# Nanobody mutations against a UPF0149 family protein

The target is a UPF0149 family protein from Spartinivicinus, possibly a single domain of it.

Target sequence: MSQSQLEGFIFAISCCPDSHIGNSWQHQVLPKVQLQDASSVSCQLIGILDDLFSHTQQQVLDLTYQLPINCIPDANAISNFLPSSSFHQWSLGFMRGYLLTYELWRSFLTAEDHQDFSTAVFILGFFADQTIAEEVCQENNLGNFTKFCLLLLTKIPEAIDTVNRFSLDLHHAITAIEAPSASRNR

Starting nanobody, numbered sequentially rather than by an antibody scheme: QVQLVESGGGLVQAGGSLRLSCTASGRPKVIIEMAWFRQAPGKEREFLATVEVWFGMMYYMDSVKGRFTISRDKGKNTVYLQMDSLKPEDTAVYYCTAEYFLDTNSQYWGQGTQVTVSS

Predicted complex (target, then binder):
């Protein structure tokens, strides 16, 4: 997993409370062979991953997370699908993390809120796979693929802000349920 | 204007199977997710299952998990609900819904198809 892909992955999983992600996400990022070398190097790698997770989650909950400066999309819309694109890698990592959290999001969001959330996820994940992106556009008769890609690029900052706000809501809801002295209200 | 058309409902004996289908047509907009709901007489509308278009990820309510299977037909904007091991309590009007990109205030619904499960 590239650094840009790791950053997108960690953003997606940091949107969910630690109690629902568990501790196995590091195994999604590191090969099992590296974890079997349970030396000071493996402990240092896990520590670095945990620090990146905590830092990213703090930015999400503070509503300040945005694309890393090295992941800013290319002005050429189609270049953002290339494996060499840092934004493509970030988008791919984001969608991999979203896969792990999909059921929690689907169970948490109301039907009305899910529309806004799924729109944001679609924008952020669109550049993860050109074949899927083209198929989706063809299925919906959108016409000019490049023009649609340019539109989506303009919406990325807003889409991230949307995910940040829903992540804060999710954290508040889960924390209220899991609080030892709180009674649940319906 | 968006249109959702369900089909495949009918009368079936308990333990039997039905396959519902729903085709979305209309606006040149991107479908993000398609879902099935049902409403039995005198009850509130119940969410059943959903499938999203990117990875084909699916989510099922516990009441139907293992018995119902949602799927989609790429290229046709069509979603299916395969219903197996049907019970009398599955008797309801079944509705298809679609969520569209950039249509933040609307969840579109079909007119529904009746499923009746006899003892």

All structures and outcomes here are computational predictions, untested by experiment.

## 1. E33A

E33A, in CDR1, was predicted to be harmful. The binder's Glu33 had formed a salt bridge with target Arg106 and a hydrogen bond with target Tyr102. Alanine can make neither, which may explain why the variant could not be placed reliably on the target.

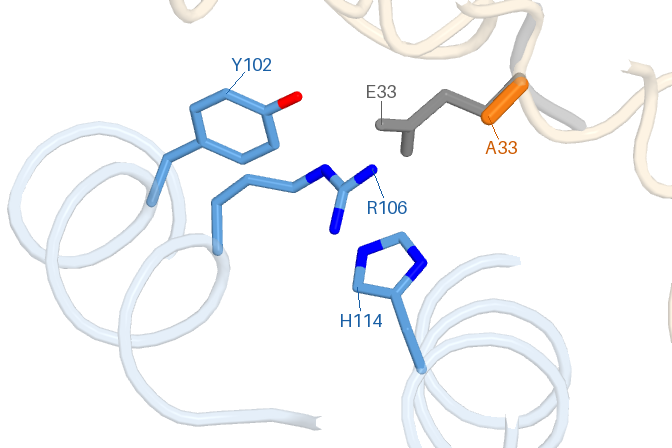
E33A, overlaid on the parent's pose near target Tyr102, Arg106 and His114, with the old side chain gray, the new one orange and target residues blue. Dashes in these pictures mark polar contacts in a single prediction; the text goes by what most predictions agree on, which may be fewer bonds.

## 2. V30Q

The CDR1 mutation V30Q was expected to reduce affinity. Val30 had rested against target Phe122, Asn140, Leu142 and Phe148, whereas the glutamine variant's binding position was uncertain. A longer, polar side chain probably suited this largely hydrophobic patch poorly.

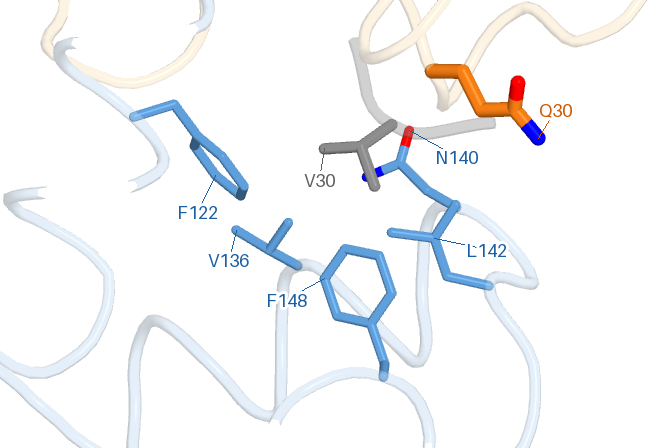
V30Q with target Phe122, Val136, Asn140, Leu142 and Phe148.

## 3. K29R

With K29R, also in CDR1, predicted binding was unchanged. Lys29 had only grazed target Asn140 and Leu142, and arginine merely brushed Asn140. Exchanging positive side chains at the edge of the interface apparently mattered little.

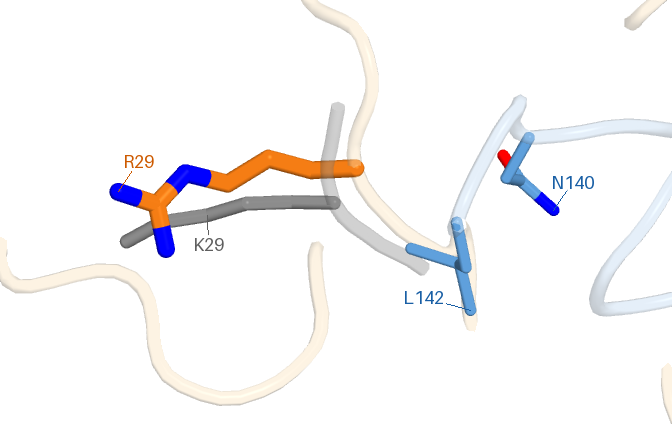
K29R beside target Asn140 and Leu142.

## 4. E33F

E33F was computed to be unfavorable. Phenylalanine could not reproduce Glu33's bonds to target Arg106 and Tyr102, and no dependable binding arrangement emerged. Since small and bulky nonpolar replacements both fared worse, the acidic group was probably what mattered.

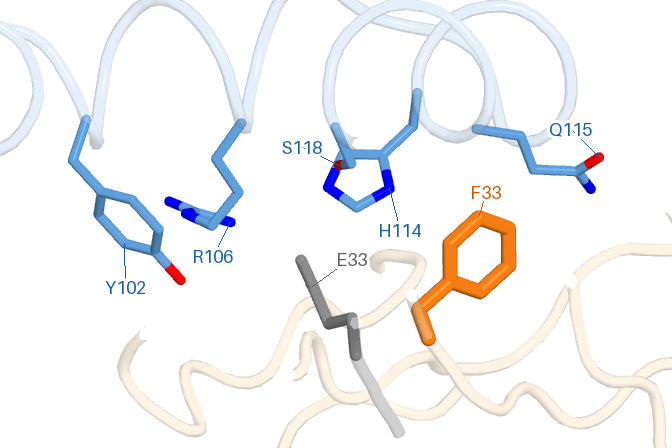
E33F among target Tyr102, Arg106, His114, Gln115 and Ser118.

## 5. M57I

M57I, in CDR2, was predicted to be harmless. Isoleucine lay against the same helical target residues as methionine: Tyr98, Leu99 and Tyr102. This surface seemed to accept a branched aliphatic side chain equally well, and the parent sequence retained Met57.

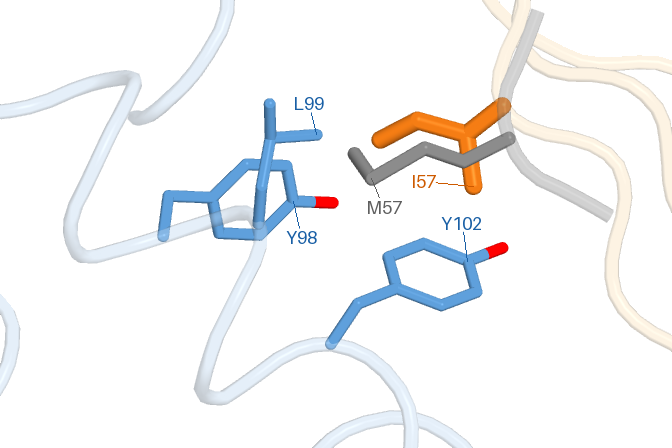
M57I against target Tyr98, Leu99 and Tyr102.

## 6. W54Y

The modelled interaction became much stronger with W54Y, in CDR2. Trp54 had made packing contacts with target Met95, Phe122, Gly125, Phe126, Ile132 and Ala133. Tyrosine kept those with Phe126, Ile132 and Ala133 and added hydrogen bonds to the backbone of Phe126 and Asp129.

Its hydroxyl plausibly satisfied backbone groups where a target helix turns into a loop, while its ring preserved hydrophobic contact. The gain came even though binder Glu33 lost its hydrogen bond to target Tyr102. This variant became the parent sequence.

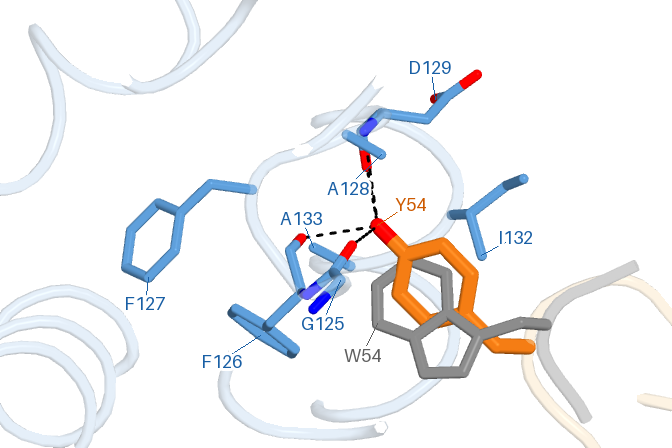
W54Y beside target Gly125 through Asp129, Ile132 and Ala133.

## 7. M57L

M57L left predicted binding essentially unchanged. Leucine preserved methionine's packing with target Tyr98, Leu99 and Tyr102, and its main chain hydrogen-bonded to Tyr102. That bond brought no evident benefit, so Met57 stayed.

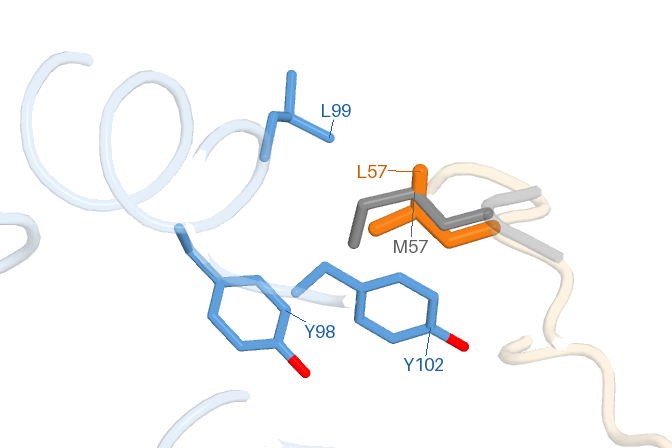
M57L next to target Tyr98, Leu99 and Tyr102.

## 8. Y59R

Y59R, in CDR2, weakened the modelled interaction. Tyr59 had leaned on target Tyr102 and Arg106. Arginine instead contacted Glu103, Arg106 and Ser107, hydrogen-bonding to the last. Elsewhere, binder Glu33 regained its bond to target Tyr102, and binder Glu99 packed against target His114. Losing the aromatic ring and placing a positive charge beside Arg106 may have outweighed these additions.

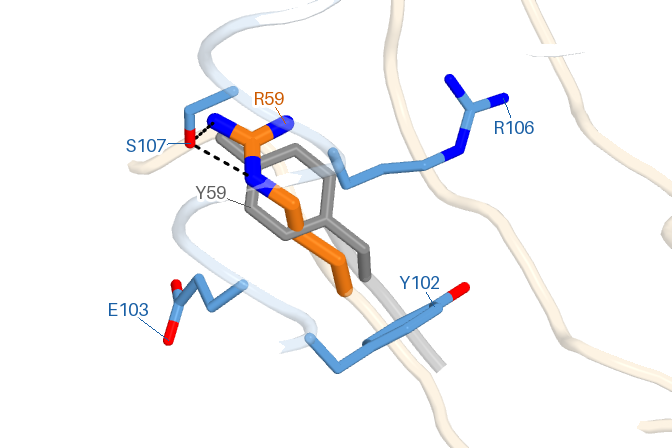
Y59R with target Tyr102, Glu103, Arg106 and Ser107.

## 9. Y54N

Y54N was expected to reduce affinity sharply. Asparagine contacted only target Phe122, giving up tyrosine's packing with Phe126, Ile132 and Ala133 and its bonds to the target backbone. Binder Val30 also lost contact with target Phe148, although binder Glu33 and Phe47 gained contacts. Asparagine can form hydrogen bonds, but was probably too short to reach tyrosine's partners.

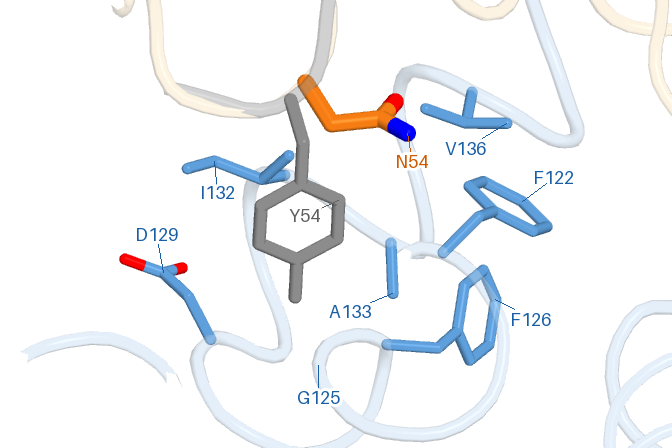
Y54N near target Phe122, Gly125, Phe126, Asp129, Ile132, Ala133 and Val136.

## 10. S106K

The CDR3 mutation S106K was computed to be neutral. The binder's Ser106 had made only glancing contact with target Gln115, and lysine hydrogen-bonded to that residue through its main chain. The added charge found no partner, and serine was kept.

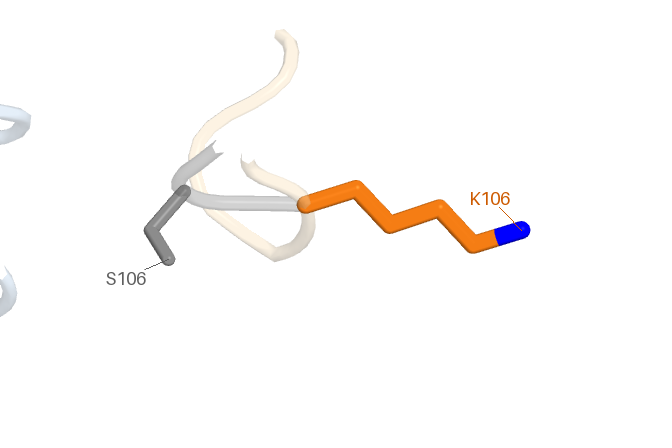
S106K, with the parent overlaid on the variant's pose and no target residue near enough to draw.

## 11. E52M

Predicted binding was reduced by E52M, in CDR2. Glu52 had scarcely reached target Tyr102, while methionine nestled against Tyr98, Leu99 and Tyr102. Binder Glu33 and Phe47 also gained contacts around target Tyr102 and Arg106. However, binder Val30, Ile31 and Phe55 lost their links to target Phe148, Asn140 and Ile132, respectively. Extra packing on one side of the interface may have come at the other side's expense.

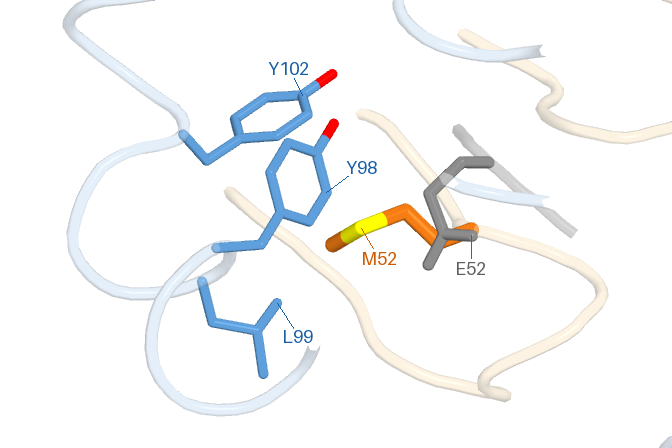
E52M against target Tyr98, Leu99 and Tyr102.

## 12. G56N

G56N, in CDR2, was predicted to be helpful. Neither glycine nor asparagine touched the target consistently, so local contacts did not explain the gain. Elsewhere, binder Glu52 hydrogen-bonded to target Tyr98, Tyr54 packed against target Phe122, and Val30 traded target Leu142 for Cys137. Binder Ile31 and Phe55 lost their links to target Asn140 and Ile132.

Asparagine tolerates many of the turn conformations that glycine adopts but is less flexible, so it may have steadied the loop. The variant became the parent sequence, carrying W54Y and G56N.

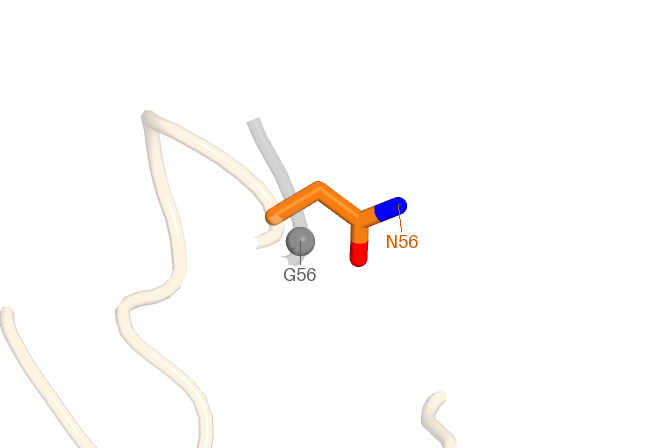
G56N, with no target residue close enough to be shown.

## 13. Y54T

Y54T was computed to be strongly unfavorable. In the new parent sequence, Tyr54 had packed among target Phe122, Gly125, Phe126, Ile132, Ala133 and Val136 and hydrogen-bonded to the backbone of Gly125, Phe126 and Asp129. Threonine only skimmed Phe122, Ile132 and Val136.

The nanobody shifted, gaining a salt bridge from its Arg72 to target Glu139 but losing its Glu52 contacts with target Tyr98 and Tyr102. A hydroxyl seemed insufficient without a ring to fill the site and carry it to the backbone.

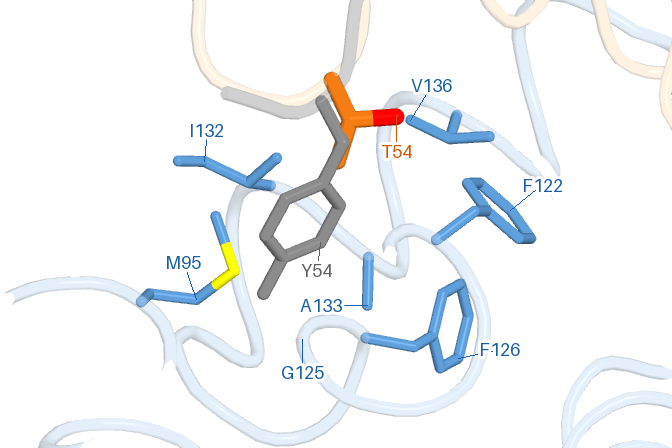
Y54T among target Met95, Phe122, Gly125, Phe126, Ile132, Ala133 and Val136.

## 14. M57F

The modelled interaction grew weaker with M57F. Phenylalanine still lay on target Leu99 and Tyr102, but the main-chain hydrogen bond that Met57 had by then formed with Tyr102 disappeared. The binder moved, its Glu33 exchanging target His114 for Tyr102 and its Glu52 no longer packing against Tyr102. Given that isoleucine and leucine had been tolerated earlier, the rigid ring was probably too bulky.

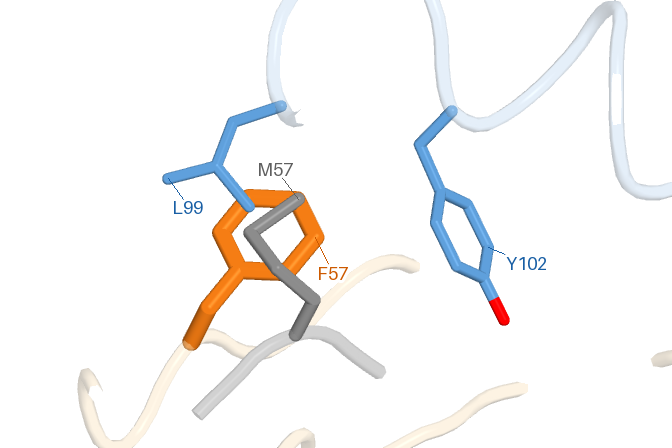
M57F beside target Leu99 and Tyr102.

## 15. F101P

F101P, in CDR3, was predicted to be very harmful. Phe101 had sat in a mostly hydrophobic patch formed by target Thr119, Phe122, Ile123, Phe148 and Leu152. With proline, the complex had no well-defined arrangement. Proline both removes the aromatic ring and constrains the backbone, and either could have been responsible.

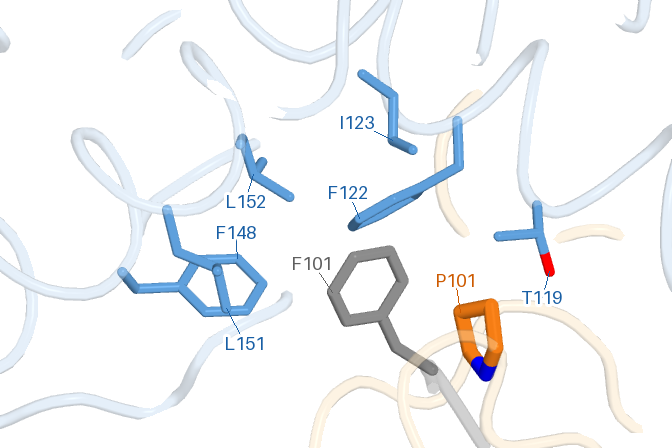
F101P, overlaid on the parent's pose, with target Thr119, Phe122, Ile123, Phe148, Leu151 and Leu152.

## 16. S106G

S106G was expected to have little effect on affinity. The binder's Ser106 had hydrogen-bonded to target Gln115 in this parent sequence, while glycine hardly touched it. Binder framework contacts moved from target Gln138 to Glu139 and Asn140. As lysine had also been neutral, the serine's bond appeared dispensable. The mutation was not carried forward.

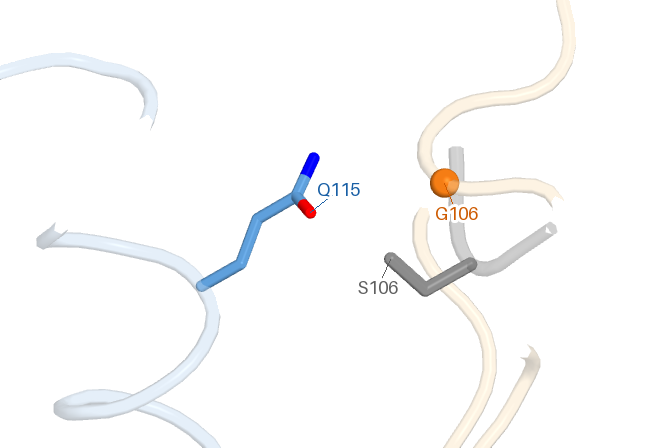
S106G next to target Gln115.

## The resulting design

The best design combined W54Y and G56N. Its predicted binding was greatly improved over the starting nanobody, and its interface was modelled with confidence.

Final sequence: QVQLVESGGGLVQAGGSLRLSCTASGRPKVIIEMAWFRQAPGKEREFLATVEVYFNMMYYMDSVKGRFTISRDKGKNTVYLQMDSLKPEDTAVYYCTAEYFLDTNSQYWGQGTQVTVSS

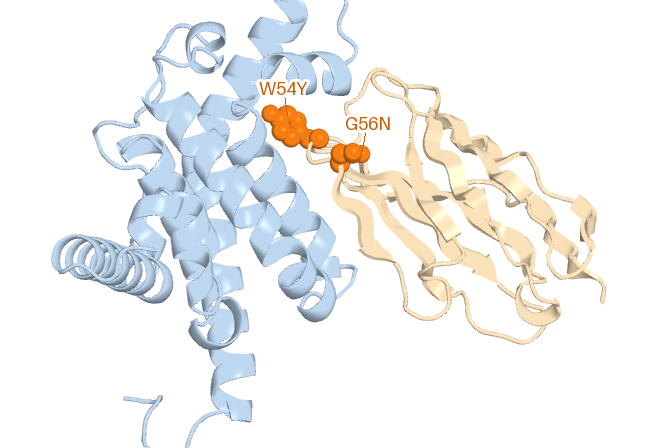
The final complex, with the target pale blue, the binder pale orange and the mutated side chains as orange spheres.

## What the predictions favor

The predictions favor a binder with aromatic side chains on both sides of target Phe122. Tyrosine at binder position 54 combined packing with hydrogen bonds to the target backbone around Phe126 and Asp129, outperforming tryptophan, asparagine and threonine. Binder Phe101 covered the patch around target Ile123, Phe148 and Leu152, although only proline was tested in its place.

Around these, the models favor a small hydrophobic residue at binder position 30 and an acidic one at 33, paired with target Arg106. They prefer a medium-sized aliphatic side chain at 57 and tyrosine at 59 along the target's Tyr102 helix, with glutamate at 52 and asparagine at 56. Binder positions 29 and 106 tolerated the changes tried.

The predictions argue against short polar residues at binder position 54, proline at 101, glutamine at 30, nonpolar residues at 33, methionine at 52, phenylalanine at 57 and arginine at 59.